Side-chain swaps in a nanobody directed at a histidine phosphatase family protein

The target is a histidine phosphatase family protein from Cellvibrionales.

Target sequence: MQDLMKQKLRNTYFAMRHGQSEANVAGIIASDPAIGCQQYGLTETGKQQVSTSVQNSSDLGNGVRIMSSDFLRTKETAEIVHSVLKAQNPVQYTKELRERFFGDLNGQSDQHYQDVWNLDQQNADHREYDVESANQVVVRASALIQQLEKQFTNEVFLLVAHGDVLQLLQTWFQNVPASQHRELPHLSTAEIRCLNN

Starting nanobody, numbered sequentially along the chain: QVQLVETGGGLVQAGGSLRLSCAASGNTSGIEILGWYRQAPGKQRELVAAISTDGYAVYADSVQGRFTISRDNAKNAVYLQMNSLTPEDTAVYFCNARVKRGDDDDLHDQYWGQGTQVTVSS

Modelled complex:
């Protein structure tokens, strides 16, 4: 059954990828919540990236509703955004925006992302290396959007999350298969992007 | 292409110090992260330390507080000061450069030096 709700969304959604993290500098995959919720926070560069990005945004004001992954790097990103915008609403944390789980590849070189992405293109349901499939990520991330659509109208949401989960969420907004997520424009660290325009 | 040349390895007694140096040459304009990895015989290569263009450093737990990475962006050089060395630090140490590929900050080309041997005697 087709979900027509994403074609007539009542709210505005912006994505924000966390700023540069200690995992980015180390060049490792940090997608295990048991570690990522406690470790690999933002670098000083990452904190500056986040401050600059939100200060340069003309689309976000103090009425924004911030939804964030509960990883340390996204928590730190969201709190900086909240402070800079003087947001009226507290940050809401959700597991639905967590980074894609990369299974056996956690703690290994980020060169292995390419191996997973190549397989995604062939089969968005694959779980090679015990990864969370691309389609599983789309299901949980879009479930958050559907929940927000039921509860709110005419609100502006900022979704603070990670590279793969946001890339995959873009496929849902654009109504394209999850297997095509690497064909969509890359989201840089601390970049803010409107999802439903 | 980026070429990396390590210097400074050698034999040192436990408790001693060494300073490794690595110079990058060639097409260095895109270097984002410089780092040091090490590989002991029969083990996999592991990260020792990495440092961003802005000077933010990360360290493996096993070397935290004993090793210091630094970089000189004008010279495209990276350094590793190794203090309080133990025999477990014995390895070939490799310089590494990660170069951003285009606009995608999740895609890097990696370049490696030839390695320099560090041997810590007890």
């Amino acid at each position: 059954m087709q979900d027509l709700m994403k074609q007539k969304l009542r709210n505005t959604y912006f994505a924000m990828r966390h700023g540069q993290s200690e995992a980015n500098v180390a060049g490792i995959i940090a997608s295990d919540p048991a570690i990522g919720c406690q470790q690999y926070g933002l670098t000083e560069t990452g904190k500056q990236q986040v401050s600059t990005s939100v200060q340069n945004s003309s689309d976000l004001g103090n009425g924004v509703r911030i939804m964030s992954s509960d990883f340390l790097r996204t928590k730190e990103t969201a709190e900086i955004v909240h402070s800079v915008l003087k947001a009226q609403n507290p940050v809401q944390y959700t597991k639905e925006l967590r980074e894609r789980f990369f299974g056996d590849l956690n703690g290994q070189s980020d060169q292995h992302y390419q191996d997973v992405w190549n397989l995604d293109q062939q089969n968005a349901d694959h779980r090679e290396y015990d990864v969370e499939s691309a389609n599983q990520v789309v299901v949980r991330a879009s479930a958050l959007i559907q929940q927000l659509e039921k509860q709110f109208t005419n609100e502006v949401f900022l979704l603070v999350a990670h590279g793969d989960v946001l890339q995959l969420l873009q496929t849902w907004f654009q109504n394209v298969p999850a297997s095509q997520h690497r064909e969509l424009p890359h989201l840089s660290t601390a970049e803010i992007r409107c999802l439903n325009n | 292409q980026v070429q990396l040349v390590e210097t400074g390895g050698g034999l040192v007694q436990a408790g001693g110090s060494l300073r490794l140096s690595c110079a990058a040459s060639g097409n260095t304009s895109g270097i984002e992260i410089l780092g040091w990895y090490r590989q002991a015989p029969g083990k996999q290569r592991e990260l020792v330390a990495a440092i961003s263009t802005d000077g933010y450093a990360v360290y493996a737990d096993s070397v935290q507080g004993r090793f210091t990475i630094s970089r000189d962006n004008a010279k495209n050089a990276v350094y590793l000061q190794m203090n309080s060395l133990t025999p477990e630090d014995t390895a070939v140490y490799f310089c590494n450069a990660r170069v951003k590929r285009g606009d995608d900050d999740d895609l890097h080309d990696q370049y490696w030096g030839q390695g320099t041997q560090v041997t810590v005697s007890s």

All structures and binding effects described here are computed predictions, and none has been measured.

The first candidate swaps the binder's aspartate 105 to asparagine in CDR3, where the aspartate forms a salt bridge with target Arg17, hydrogen-bonds to His186 and Thr189, and rests on Ser188. With this swap, the binder's hold is predicted to loosen sharply. Asn105 only grazes Arg17, Ser188 and Thr189, probably because a neutral amide gives up the charge attraction and offers little in exchange.

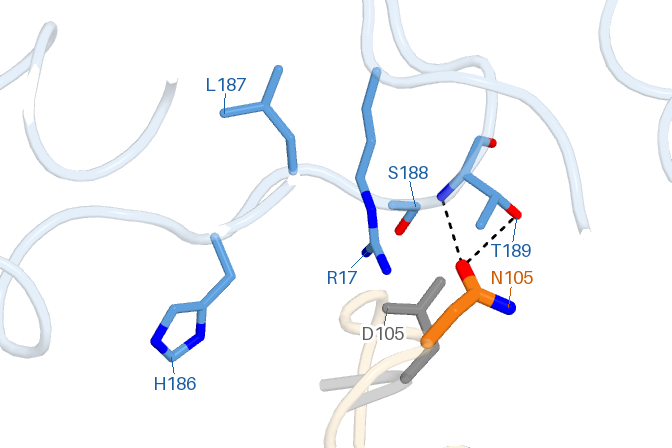
Aspartate 105 to asparagine near Arg17, His186 and Thr189, with the old side chain gray, the new one orange and target residues blue. Throughout, dashed lines are the polar contacts of just the one model drawn; the description keeps to bonds found in a majority of the models.

The next candidate changes valine 58 to isoleucine in CDR2, where the valine lies against the target's helical Glu22, Val25 and Ala26. It is predicted to underperform the incumbent, still the starting design. Ile58 loses Glu22, and binder Ala50 loses Val25, suggesting little room for extra bulk.

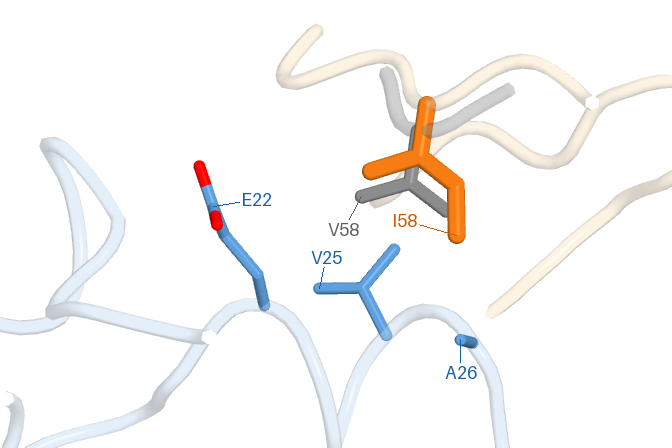
Valine 58 to isoleucine beside target Glu22, Val25 and Ala26.

Also in CDR2, isoleucine 51 to phenylalanine replaces a residue that only brushes target Val25. The predicted verdict on binding is unfavorable. Phe51 makes no lasting contact with the target, and the contacts leave the decline unexplained.

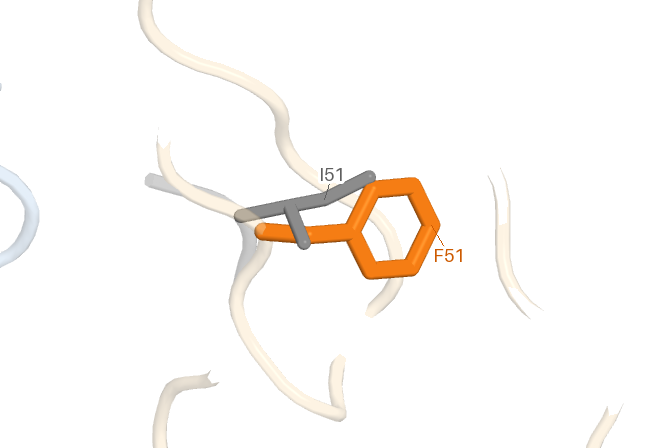
Isoleucine 51 to phenylalanine, with no target residue near enough to draw.

Aspartate 104 to histidine alters a CDR3 residue that pairs with the charge of target Arg182 and both touches and hydrogen-bonds to His186. Provided the histidine is present, the hold is expected to tighten, and this candidate becomes the incumbent. His104 hydrogen-bonds to both partners and also packs against Trp117. A ring that combines polar and aromatic contact seems worth more here than the salt bridge.

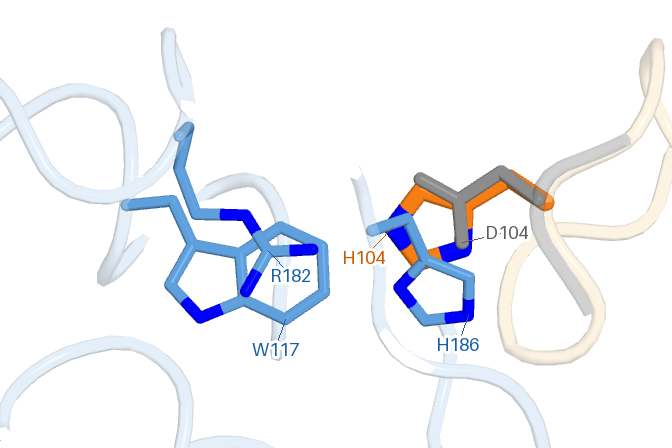
Aspartate 104 to histidine among target Trp117, Arg182 and His186.

One candidate combines isoleucine 33 to serine in CDR1, alanine 50 to serine in CDR2 and arginine 98 to threonine in CDR3. Ile33 and Ala50 touch target Val25, while Arg98 hydrogen-bonds to the backbone of Asn24 and Val25. The model places its binding far below the incumbent's. Ser33 and Thr98 bond to the Val25 backbone and Ser50 shifts to Ala26, but binder Leu47 and Val58 lose their packing on Ala26. The binder may have slid along the helix, though no single swap can be blamed.

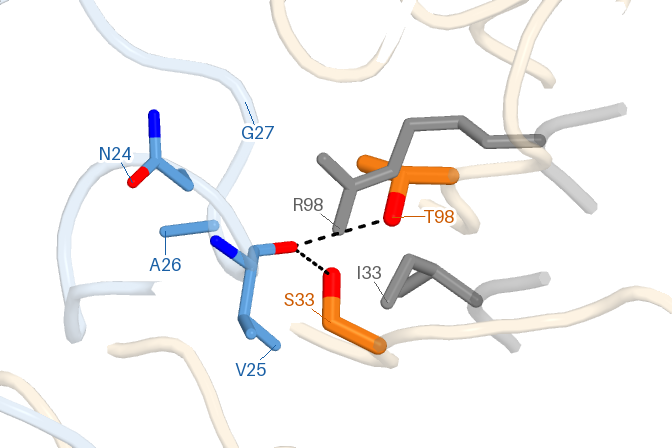
Arginine 98 to threonine and isoleucine 33 to serine near target Asn24, Val25 and Ala26.

Another joins tyrosine 56 to lysine in CDR2, arginine 98 to tryptophan and histidine 104 to arginine. Tyr56 hydrogen-bonds to target Glu22 and lies against it, Thr43 and Glu44; Arg98 holds the helix backbone; His104 meets Trp117, Arg182 and His186. The computed verdict is strongly unfavorable. No reliable binding arrangement emerges, so repulsion between Arg104 and target Arg182 is only one possible cause.

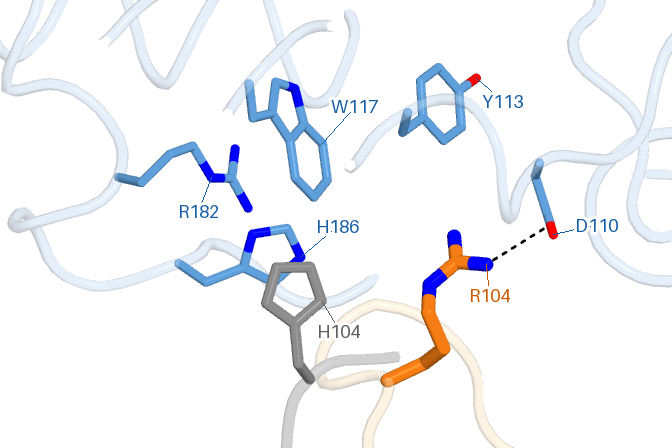
Histidine 104 to arginine near target Trp117, Arg182 and His186.

Alanine 50 to valine, tyrosine 56 to methionine and aspartate 105 to tyrosine together alter the contacts with target Val25, Glu22 and Arg17, respectively. With these swaps, the predicted hold weakens greatly. The model cannot place the binder with confidence, and the individual effects are inseparable.

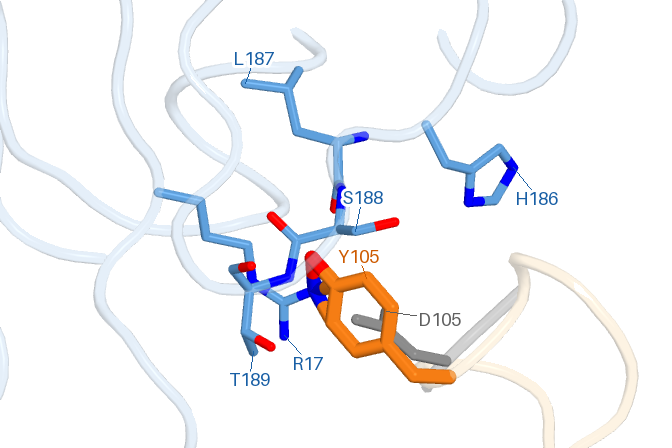
Aspartate 105 to tyrosine near target Arg17, His186 and Ser188.

Alanine 50 to leucine, made alone, enlarges the methyl group that touches target Val25. This candidate is predicted to fall far short of the incumbent. It has no dependable docked position, plausibly because leucine overfills a close fit against the helix.

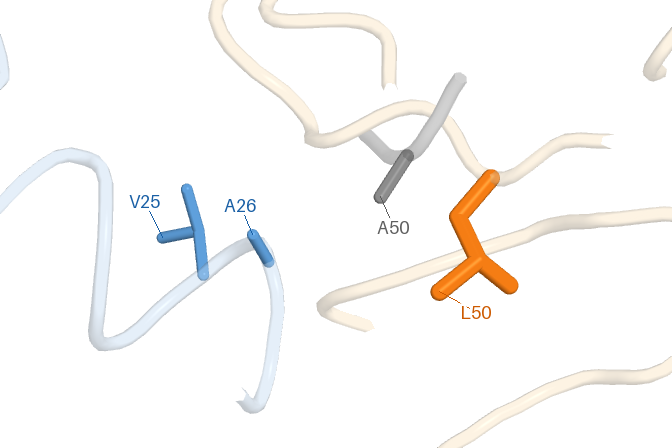
Alanine 50 to leucine facing target Val25 and Ala26.

Aspartate 105 to asparagine returns, now beside His104, with the aspartate engaging target Arg17, His186, Ser188 and Thr189. The predicted verdict is heavily unfavorable. Asn105 hydrogen-bonds to Ser188 and, through its backbone, to His186, but these bonds apparently cannot repay the loss of Arg17 and Thr189.

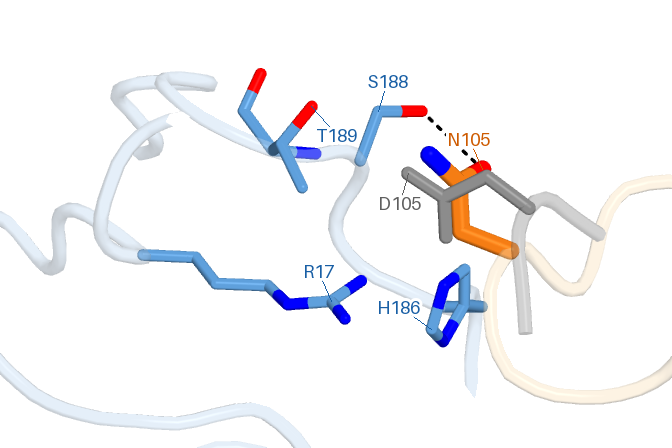
Aspartate 105 to asparagine near target Arg17, His186, Ser188 and Thr189.

Its neighbor is changed next, aspartate 106 to glutamine, at a position that also forms a salt bridge with target Arg17. With glutamine present, the hold is expected to slacken considerably. Gln106 touches Arg17, Trp117 and His186, and binder Arg98 gains a salt bridge to target Asp110, but His104 loses Trp117. The charge pairing at 106 probably matters more than the added contacts.

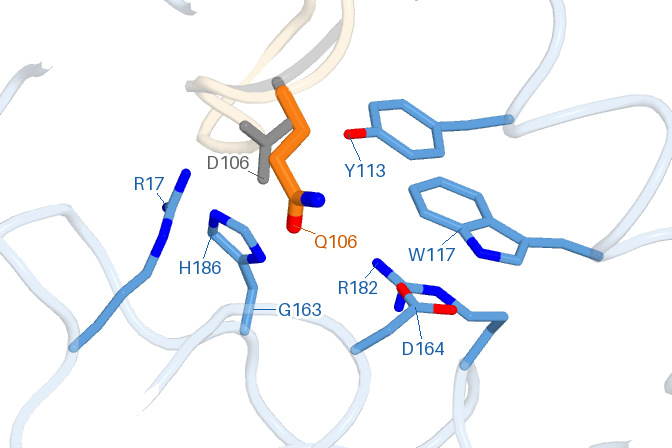
Aspartate 106 to glutamine near target Arg17, Trp117 and His186.

A further candidate combines valine 58 to isoleucine with two CDR3 swaps, leucine 107 to aspartate and glutamine 110 to asparagine. Val58 lies on the target's Val25 helix, Leu107 on Trp117 and Gln110 on Gln111. In the model it trails the incumbent by a wide margin. No trustworthy complex results; Ile58 was unfavorable alone, and a carboxylate may be a poor partner for tryptophan.

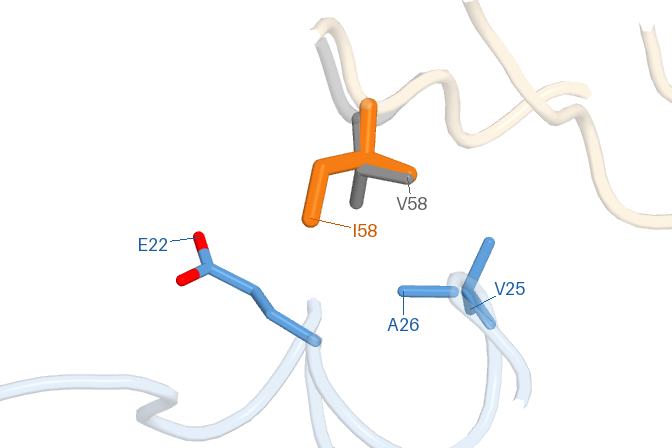
Valine 58 to isoleucine near target Glu22, Val25 and Ala26.

Leucine 107 to arginine changes only the residue resting on target Trp117. The computed verdict is very unfavorable, and the binder's placement becomes uncertain. This spot likely prefers a nonpolar side chain, particularly with the target's positive Arg182 nearby.

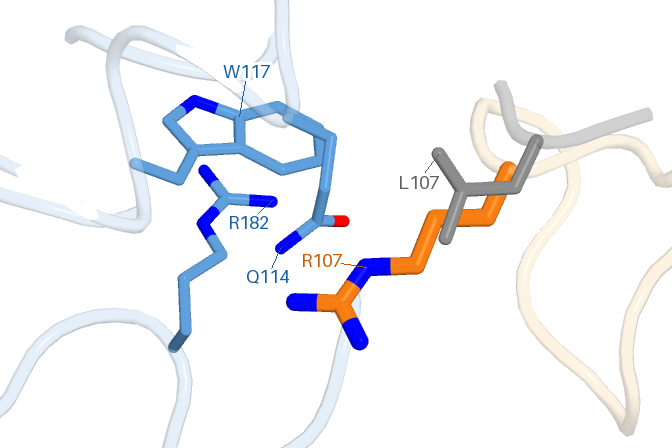
Leucine 107 to arginine near target Gln114, Trp117 and Arg182.

Tyrosine 56 to serine removes the ring that lies along target Glu22, Thr43 and Glu44 and hydrogen-bonds to Glu22. Provided serine is present, the predicted hold tightens, making this the new incumbent. Ser56 keeps Thr43 and hydrogen-bonds to both the backbone and side chain of Thr45. A short hydroxyl group appears to fit the start of this helix better than a large ring.

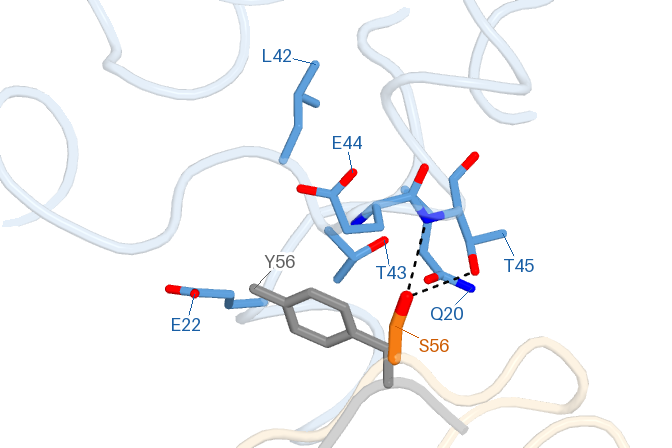
Tyrosine 56 to serine near target Glu22, Thr43, Glu44 and Thr45.

Valine 58 to histidine puts a polar ring where valine meets target Glu22, Val25 and Ala26. The candidate is predicted to underperform the incumbent badly. His58 retains only Ala26, which again suggests a site suited to a compact nonpolar group.

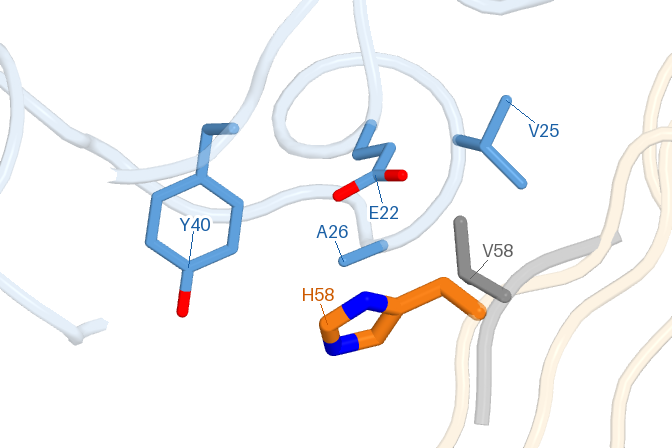
Valine 58 to histidine near target Glu22, Val25, Ala26 and Tyr40.

Glutamine 110 to glycine removes a side chain that now both touches and hydrogen-bonds to target Gln111. The predicted verdict is strongly unfavorable. Gly110 scarcely reaches Gln111, and binder Ser56 and Asp105 lose hydrogen bonds to the Thr45 backbone and Thr189, respectively. Lost packing and a more flexible CDR3 may both contribute.

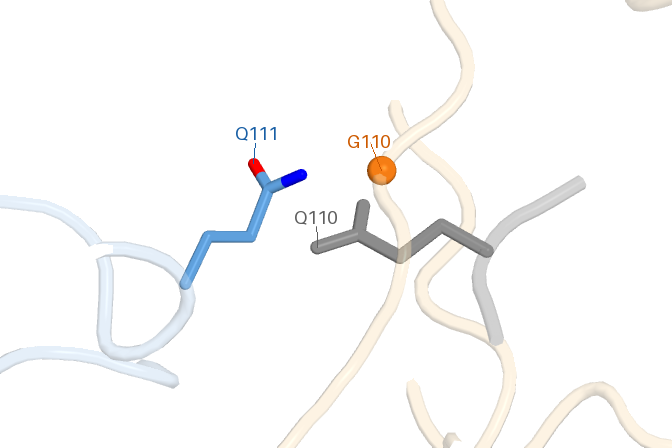
Glutamine 110 to glycine opposite target Gln111.

Alanine 50 to glycine, serine 52 to leucine in CDR2 and histidine 104 to proline arrive together. Ala50 touches target Val25, Ser52 skims Gln20, Val25 and Thr45, and His104 engages His186. With these swaps, the hold is expected to loosen drastically. The model settles on no credible arrangement, leaving the responsible swap unknown.

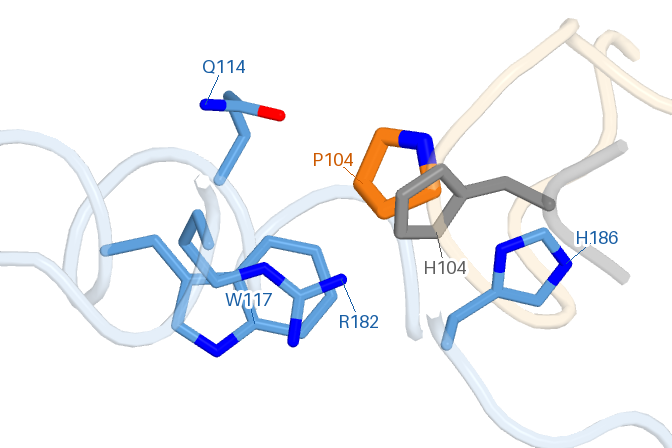
Histidine 104 to proline near target Trp117, Arg182 and His186.

Another candidate brings together isoleucine 33 to tyrosine, aspartate 105 to proline and glutamine 110 to leucine. Ile33 touches target Val25, Asp105 engages Arg17, His186, Ser188 and Thr189, and Gln110 bonds to Gln111. It is predicted to outperform the incumbent, which it replaces. Tyr33 covers Asn24 as well as Val25, Pro105 packs along His186, Leu187 and Ser188, and Leu110 rests on Gln111. Binder Leu107 also gains Gln114, and the His108 backbone hydrogen-bonds to Gln111. Broader packing and a stiffer loop may offset the lost salt bridge, although no swap can be credited individually.

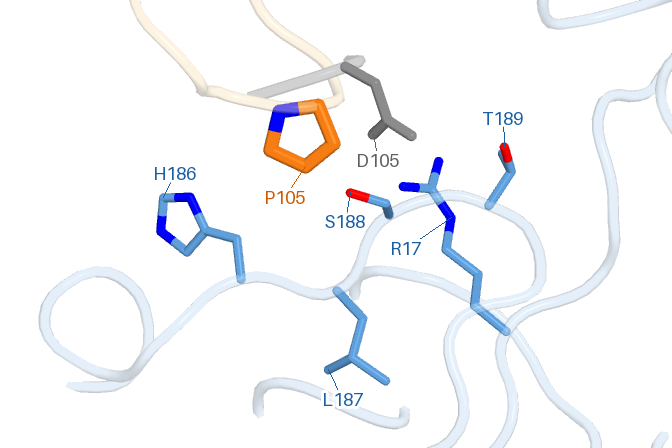
Aspartate 105 to proline near target Arg17, His186, Leu187 and Ser188.

This candidate is the best overall, carrying Tyr33, Ser56, His104, Pro105 and Leu110. Its interface is modelled with confidence, and its predicted binding is far better than that of the starting design.

Final sequence: QVQLVETGGGLVQAGGSLRLSCAASGNTSGIEYLGWYRQAPGKQRELVAAISTDGSAVYADSVQGRFTISRDNAKNAVYLQMNSLTPEDTAVYFCNARVKRGDHPDLHDLYWGQGTQVTVSS

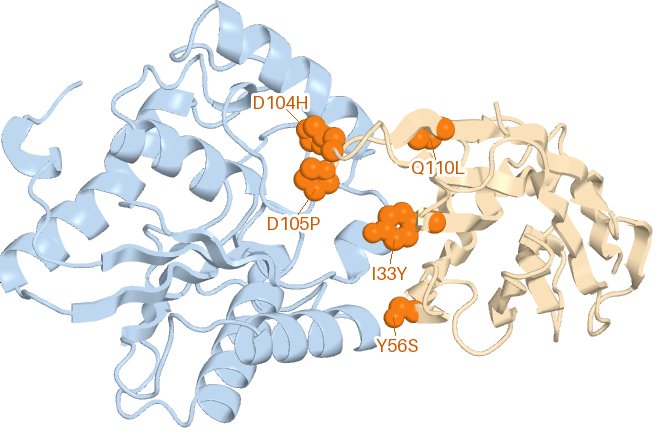
The final complex, with the target pale blue, the binder pale orange and side chains that differ from the start as orange spheres.

Against the target helix bearing Val25 and Ala26, the predictions favor compact nonpolar residues at binder positions 50 and 58, accompanied by framework Leu47, Tyr33 and the backbone bonds made by Arg98. Beside target Thr45, they favor a small hydroxyl side chain at 56. In CDR3 they favor histidine at 104 among target Trp117, Arg182 and His186, a negative charge at 106 for Arg17, and leucine at 107 on Trp117. Position 110 appears to need a side chain that reaches target Gln111, and 105 takes either aspartate or, at least alongside Tyr33 and Leu110, proline. The predictions argue against added bulk at 50, 51 or 58, neutral amides at 105 or 106, a charged side chain at 107 and glycine at 110.